Q: The target is a glutaredoxin domain-containing protein from Triticum: MVSSTNEVRRTVQERPVVVVGRPECCLAVVARHLLLRQGVNPAVLEVSYDADPATLVYALRSKDDNTKLVTDVAFPVVFVGGRLLGGLDRLITMHIAEELVPLLRQAGALWL

The starting design is a 72-residue minibinder: DEDDRDKREIIREVAEELIEIVMEEAEESDDRRAAIELIIEFLEQFKSEDTSEDMQEFFRILIEMLLEKMDS

Structure prediction before any mutation:
Amino acid sequence: MVSSTNEVRRTVQERPVVVVGRPECCLAVVARHLLLRQGVNPAVLEVSYDADPATLVYALRSKDDNTKLVTDVAFPVVFVGGRLLGGLDRLITMHIAEELVPLLRQAGALWL
Amino acid sequence: DEDDRDKREIIREVAEELIEIVMEEAEESDDRRAAIELIIEFLEQFKSEDTSEDMQEFFRILIEMLLEKMDS
């Protein structure tokens, strides 16, 4: 089931964590499971197979982070607290640095 | 915590978490070996980036474990 850009935008604004990927993307499933192990059940959205991640991210940029163009992002793309976090590599980086759980809590994704 | 020993343990723990997740996803695939190879190929692309030593060690450990699983 493919989501439109407007559906993605709405979900990013409504859910504390959103994972966006192409249909049948195994890496998006990996990202989801990593978040689940932290206690977060993200919204997982699929976009058109030929969607460009940089174009999507630019279209979804919040007013708070309109100062930077992101051109080296790849699906799956993760949003936390309505802001772009990055791809799976960024999620892993944050987790190893022990910064992921604090970020998730700050975004309201964890009830502690 | 900034203890270097603790960070290495965290890296290993995260790599083990990822292995569990990847193997579960691979078992659901039509071709387990091909699924693992795609994930390894994804991970390999980060070796050509300016990544921190912690991430380089993470990818090294993870890829080694995946290669072992692929051959078993």
């Amino acid at each position: 089931m493919v989501s439109s850009t407007n559906e993605v935008r709405r979900t990013v604004q409504e859910r504390p964590v959103v994972v966006v990927g192409r249909p049948e993307c195994c890496l998006a499933v990996v990202a989801r499971h990593l978040l689940l192990r932290q206690g977060v059940n993200p919204a997982v959205l699929e976009v058109s197979y030929d969607a460009d991640p940089a174009t999507l991210v630019y279209a979804l940029r919040s007013k708070d982070d309109n100062t930077k163009l992101v051109t080296d992002v790849a699906f799956p793309v993760v949003f936390v607290g309505g802001r772009l976090l990055g791809g799976l590599d960024r999620l892993i980086t944050m987790h190893i640095a022990e910064e992921l759980v604090p970020l998730l809590r700050q975004a309201g994704a964890l009830w502690l | 915590d900034e203890d270097d020993r603790d960070k290495r343990e965290i890296i290993r723990e995260v790599a083990e978490e990822l292995i569990e997740i990847v193997m579960e996803e691979a078992e659901e695939s039509d071709d387990r070996r091909a699924a693992i190879e795609l994930i390894i190929e994804f991970l390999e692309q980060f070796k050509s980036e300016d990544t921190s030593e912690d991430m380089q060690e993470f990818f090294r450990i993870l890829i080694e474990m995946l290669l072992e699983k692929m051959d078993s």

Where do the two meet?

A: The binder's three helices cover a largely nonpolar surface that includes target Leu27, Val29, Val30, Leu88, Ile92 and Ile96. Polar target residues such as Arg37, Asp89 and His95 also line the site, as does a loop from Asp72 to Pro76. All structures and outcomes here are computed, not measured.

Q: Call the best design so far the reference, and apply each change to it. Would Glu25Leu be an upgrade for the starting binder?

A: Yes, a predicted upgrade. Glu25, on helix 1, lies against target Cys26 and Val29, while leucine keeps only Val29. A nonpolar side chain probably suits that valine better than a charged one. This design becomes the reference.

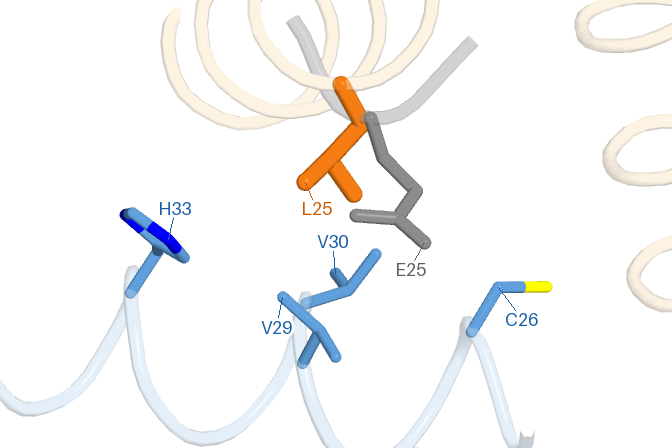
Glu25Leu, with the old side chain in gray, the new one in orange, and target Cys26, Val29, Val30 and His33 in blue. Throughout, dashed lines are the polar contacts of just the one model drawn; only those that persist from model to model count as bonds in the text.

Q: Should Met55Asn be avoided?

A: Yes, predicted binding drops sharply. Met55, on helix 3, rests on target Ile92 and Thr93. Asparagine hydrogen-bonds to Thr93 but leaves Ile92. Although binder Leu18 now reaches that isoleucine, a short polar side chain seems a poor substitute for methionine's nonpolar cover. Met55 stays.

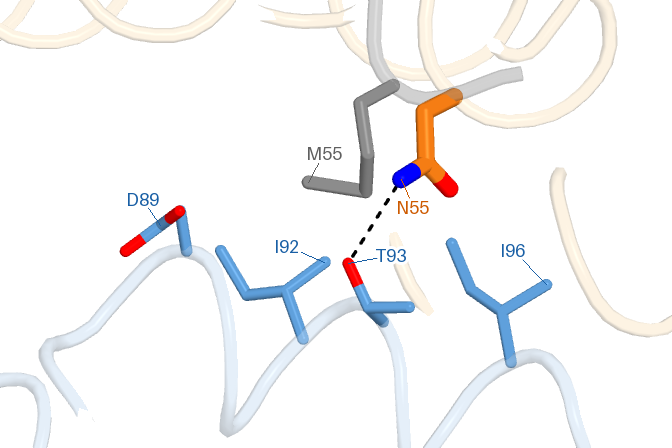
Met55Asn beside target Asp89, Ile92, Thr93 and Ile96.

Q: I only have budget for changes that improve binding. Does Phe58Ile qualify?

A: It doesn't; modelled binding goes down. The Phe58 ring on helix 3 spans target Ile92 and Ile96, whereas isoleucine reaches only Ile96. Binder Leu18 again picks up target Ile92, apparently without making up for the ring.

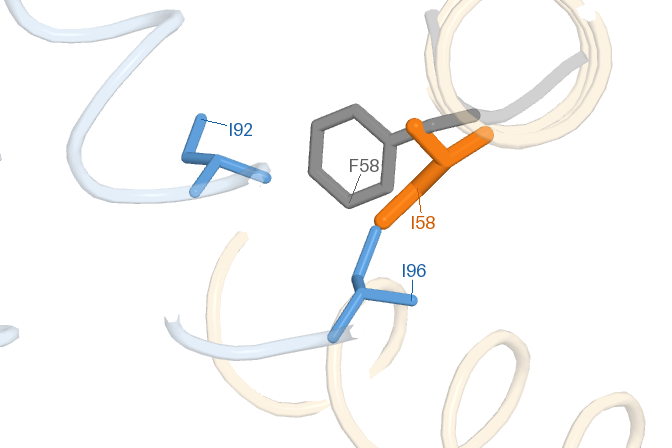
Phe58Ile with target Ile92 and Ile96.

Q: Is the Phe58Val design predicted to bind more strongly?

A: No, it is predicted to bind more weakly. Valine also keeps target Ile96 and loses Ile92, which binder Leu18 and Phe59 now touch. Small branched side chains seem unable to span this patch, so Phe58 stays.

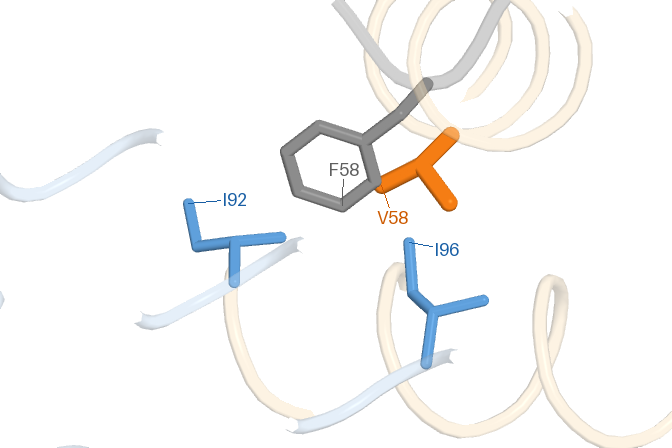
Phe58Val with target Ile92 and Ile96.

Q: True or false: relative to the reference, Glu49His would favor binding.

A: True, by prediction. Glu49, on helix 2, has no steady partner on the target. Histidine settles against target Asp72 and hydrogen-bonds to its backbone, and removing a negative charge near that aspartate may also help. Elsewhere, binder Val14, Leu38 and Glu41 gain contact with target Ile92, Cys26 and Leu27, respectively. His49 is carried forward.

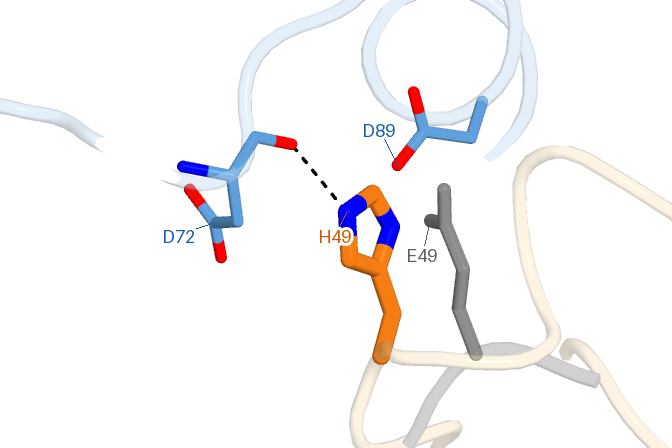
Glu49His with target Asp72 and Asp89.

Q: Suppose someone swapped in Lys7Met, Gln45Leu and Glu53Pro together. Would that be an upgrade?

A: No, a large predicted downgrade, and none is kept. Gln45, on helix 2, touches target Ala74 and hydrogen-bonds to the backbone of target Phe75. Leucine cannot make that bond and loses steady contact. Binder position 7 only grazes the target either way, and position 53 has no steady contact, though proline could disturb helix 3. Losing glutamine is a plausible cause, but this design doesn't isolate it.

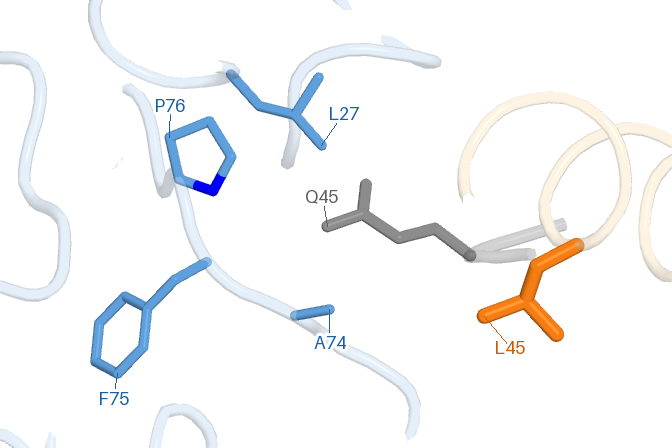
Gln45Leu with target Leu27, Ala74, Phe75 and Pro76.

Q: Should I steer clear of Glu41Asp?

A: Yes, computed binding falls. Glu41, on helix 2, leans on target Leu27. Aspartate has the same charge but is one carbon shorter and loses that contact, which suggests that reach matters. Some contacts elsewhere also go, including binder Leu38 with target Cys26. Glu41 stays.

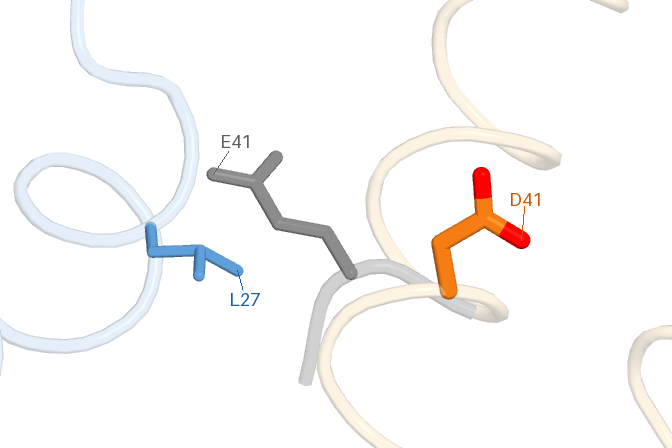
Glu41Asp with target Leu27.

Q: Does Phe42Tyr earn a place in my budget?

A: It doesn't; predicted binding declines. Phe42, on helix 2, nestles against target Leu88, Asp89 and Ile92. Tyrosine touches target Leu27 and Leu88 and hydrogen-bonds to the backbone of Leu88 and Asp89, but gives up Ile92. The new bonds may not repay the cost of burying a hydroxyl and rearranging the contacts around it.

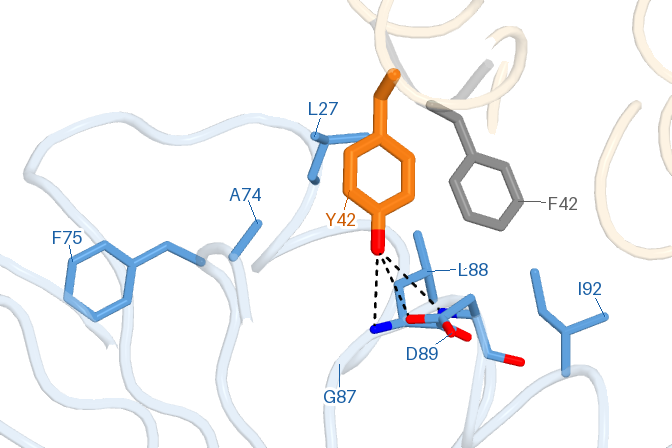
Phe42Tyr among target Leu27, Ala74, Phe75, Gly87, Leu88, Asp89 and Ile92.

Q: Is a design with Ile10Arg, Ile40Arg and Ser48Lys expected to bind more strongly?

A: Yes, it appears stronger in the prediction. Ile10, on helix 1, touches target Ile96 and Glu98. Arginine keeps those contacts, adds target His95, and hydrogen-bonds to that histidine and to the backbone of His95 and Ile96. Positions 40 and 48, on helix 2, have no steady target contact before or after. Arg10 is the likeliest contributor, though the credit can't be divided. All three enter the reference.

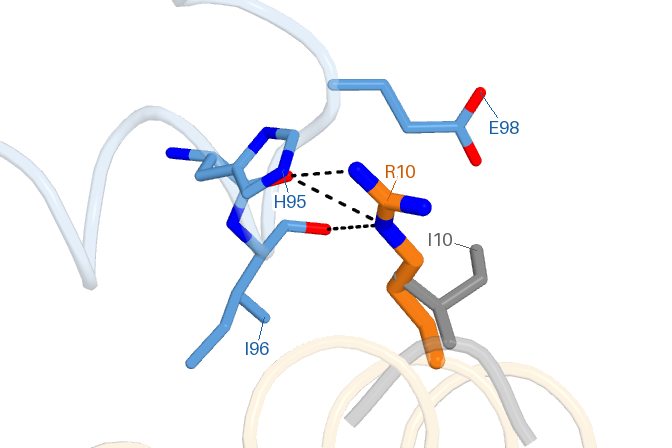
Ile10Arg with target His95, Ile96 and Glu98.

Q: True or false: Ile39Leu would favor binding.

A: False; it is predicted to disfavor binding, so Ile39 stays. Neither side chain at this helix 2 position steadily touches the target. Binder Val14 loses target Ile92 while binder Phe46 gains target Asp89, but these shifts don't clearly explain the result.

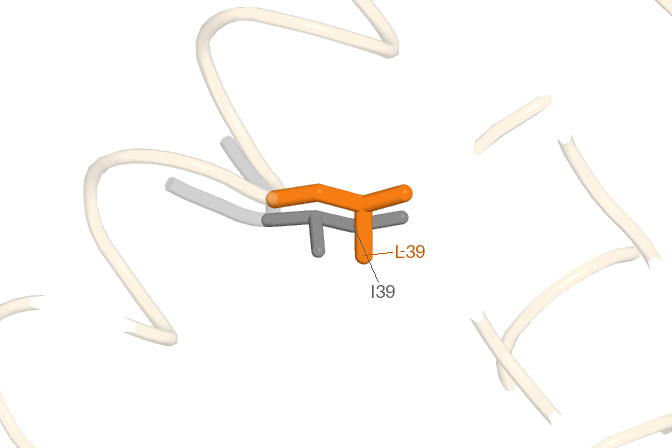
Ile39Leu, with no target residue close enough to be drawn.

Q: Would Phe42Tyr, Gln45Asn and Phe58Met together be an upgrade?

A: No, a steep downgrade in modelled binding. Tyr42 keeps target Leu27 and bonds to the backbone of target Phe75, but leaves Leu88, Asp89 and Ile92. Asn45, shorter than glutamine, loses its own bond to that backbone and its contacts with target Leu27 and Ala74. Met58 still spans target Ile92 and Ile96. The losses at binder positions 42 and 45 may add up, though no single change can be blamed. The reference stands.

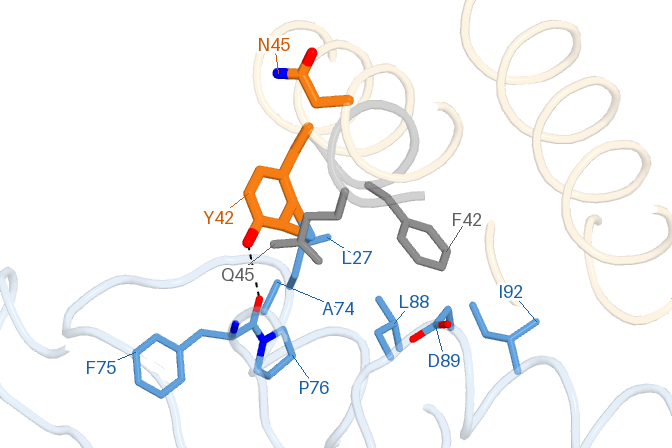
Phe42Tyr and Gln45Asn with target Leu27, Ala74, Phe75, Pro76, Leu88, Asp89 and Ile92.

Q: Should Glu37Arg be avoided?

A: Not necessarily; it is predicted to be neutral. Binder position 37, on helix 2, has no steady target contact with either side chain, which may be why reversing its charge matters little. Binder Arg10 loses its bond to the backbone of target Ile96 at no evident cost. The change isn't kept.

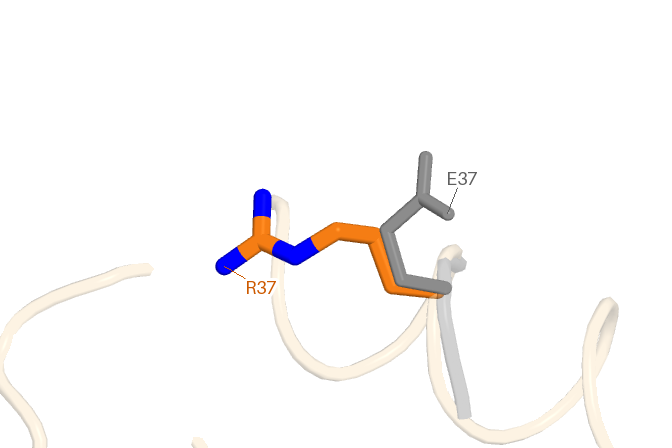
Glu37Arg, with no target residue near enough to be drawn.

Q: Does the combination of Leu18Val, Glu20Gln and Phe42Val qualify for my budget?

A: It doesn't; computed binding goes down. On helix 1, Val18 loses leucine's faint contact with target Val30 and Ile92, and Gln20 trades a salt bridge with target Arg37 for a hydrogen bond. Val42 merely brushes target Leu27, where phenylalanine also covers Leu88, Asp89 and Ile92. The missing ring may matter most, but any of the three could contribute.

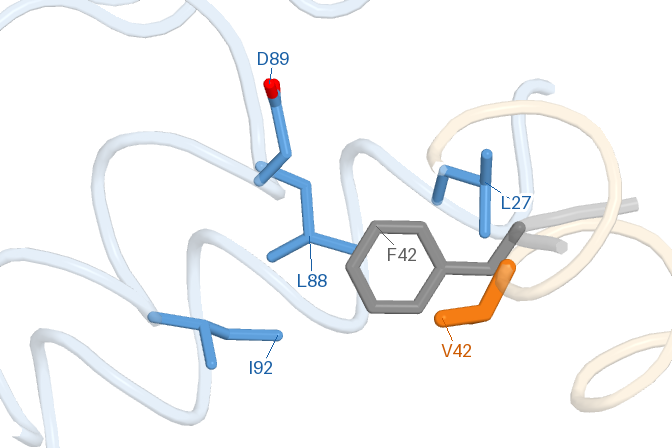
Phe42Val with target Leu27, Leu88, Asp89 and Ile92.

Q: Is the Glu24Tyr design predicted to bind more strongly?

A: No, the prediction is comparable. Glu24, on helix 1, forms a salt bridge with target Arg37, while tyrosine lies against target His33 instead. One interaction seems to roughly offset the other, and Glu24 stays.

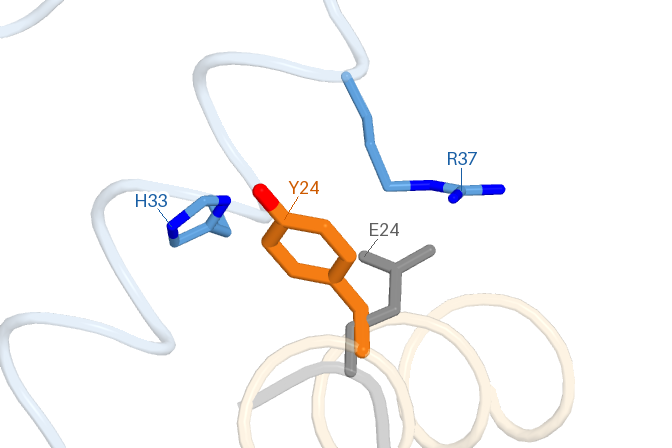
Glu24Tyr with target His33 and Arg37.

Q: True or false: Leu38Met would favor binding.

A: False; modelled binding is about the same. Leu38, on helix 2, touches target Cys26 and Val30. Methionine keeps only Cys26, and binder Arg10 loses its bond to the backbone of target Ile96. Another nonpolar side chain of similar size seems adequate here, but the reference keeps leucine.

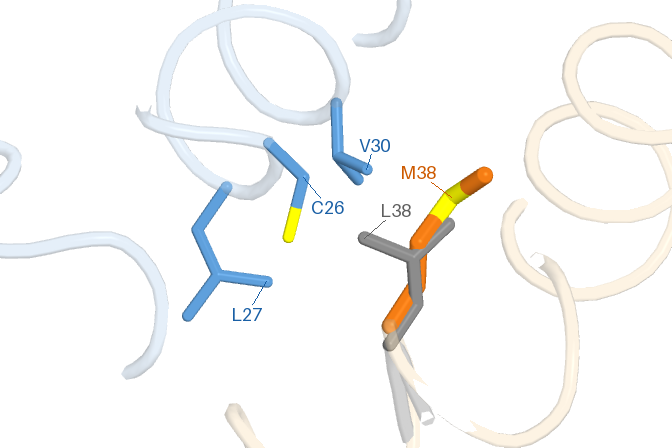
Leu38Met with target Cys26, Leu27 and Val30.

Q: Suppose someone swapped in Phe58Tyr. Is that an upgrade?

A: No, a predicted downgrade. Both rings touch target Ile92 and Ile96, and the only contact lost is binder Gln45 with target Ala74, so the contacts explain little. The hydroxyl may be unwelcome in such nonpolar surroundings. Phe58 stays.

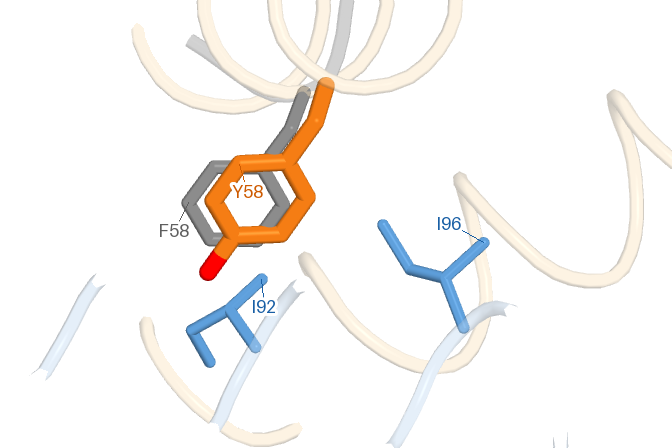
Phe58Tyr with target Ile92 and Ile96.

Q: Should Arg10Phe be avoided?

A: Yes, expected binding drops. Phenylalanine still touches target His95, Ile96 and Glu98 but makes none of arginine's hydrogen bonds. Binder Lys7 now bonds to the backbone of target Ile96 and pairs with Glu98, while binder Val14, Phe42 and Gln45 lose some contact. This suggests that arginine's polar tip offers something bulk alone does not. Arg10 stays.

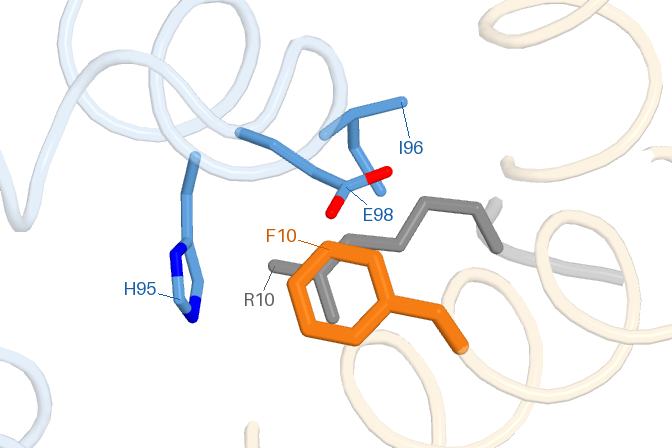
Arg10Phe with target His95, Ile96 and Glu98.

Q: Which design is best overall?

A: The one carrying Ile10Arg, Glu25Leu, Ile40Arg, Ser48Lys and Glu49His. It is predicted to bind far better than the start, and its interface is modelled with confidence. Its sequence is: DEDDRDKRERIREVAEELIEIVMELAEESDDRRAAIELIREFLEQFKKHDTSEDMQEFFRILIEMLLEKMDS

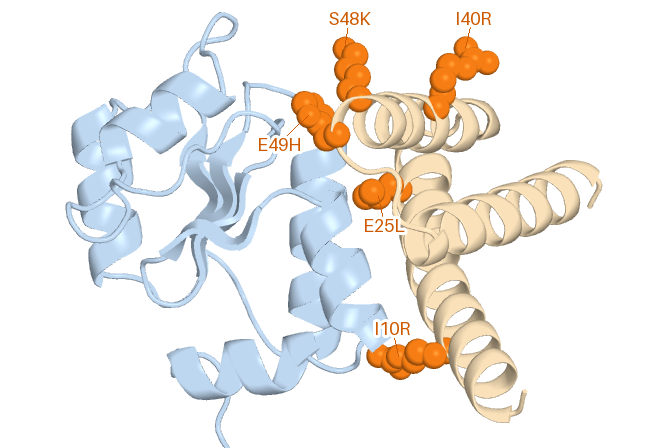
The whole final complex, with the target in pale blue, the binder in pale orange and the side chains that differ from the start as orange spheres.

Q: What does this target want from a binder?

A: The predictions favor a nonpolar center, with binder Phe42, Met55 and Phe58 gathered around target Ile92, and leucine at position 25 against target Val29. Binder Ile11, Val14 and Ile21 add nonpolar contact, though no change tests them. Around that center, they favor polar side chains that reach the target's backbone: Arg10 to target His95 and Ile96, Gln45 to target Phe75, and His49 to target Asp72. The case for Gln45 rests on combined changes. Binder positions 24, 37 and 38 tolerate the alternatives tried.

The predictions disfavor shorter side chains at positions 41, 55 and 58, tyrosine at 42 or 58, phenylalanine in place of Arg10, and leucine at 39. They also caution against gaining a hydrogen bond at the price of nonpolar contact with target Ile92.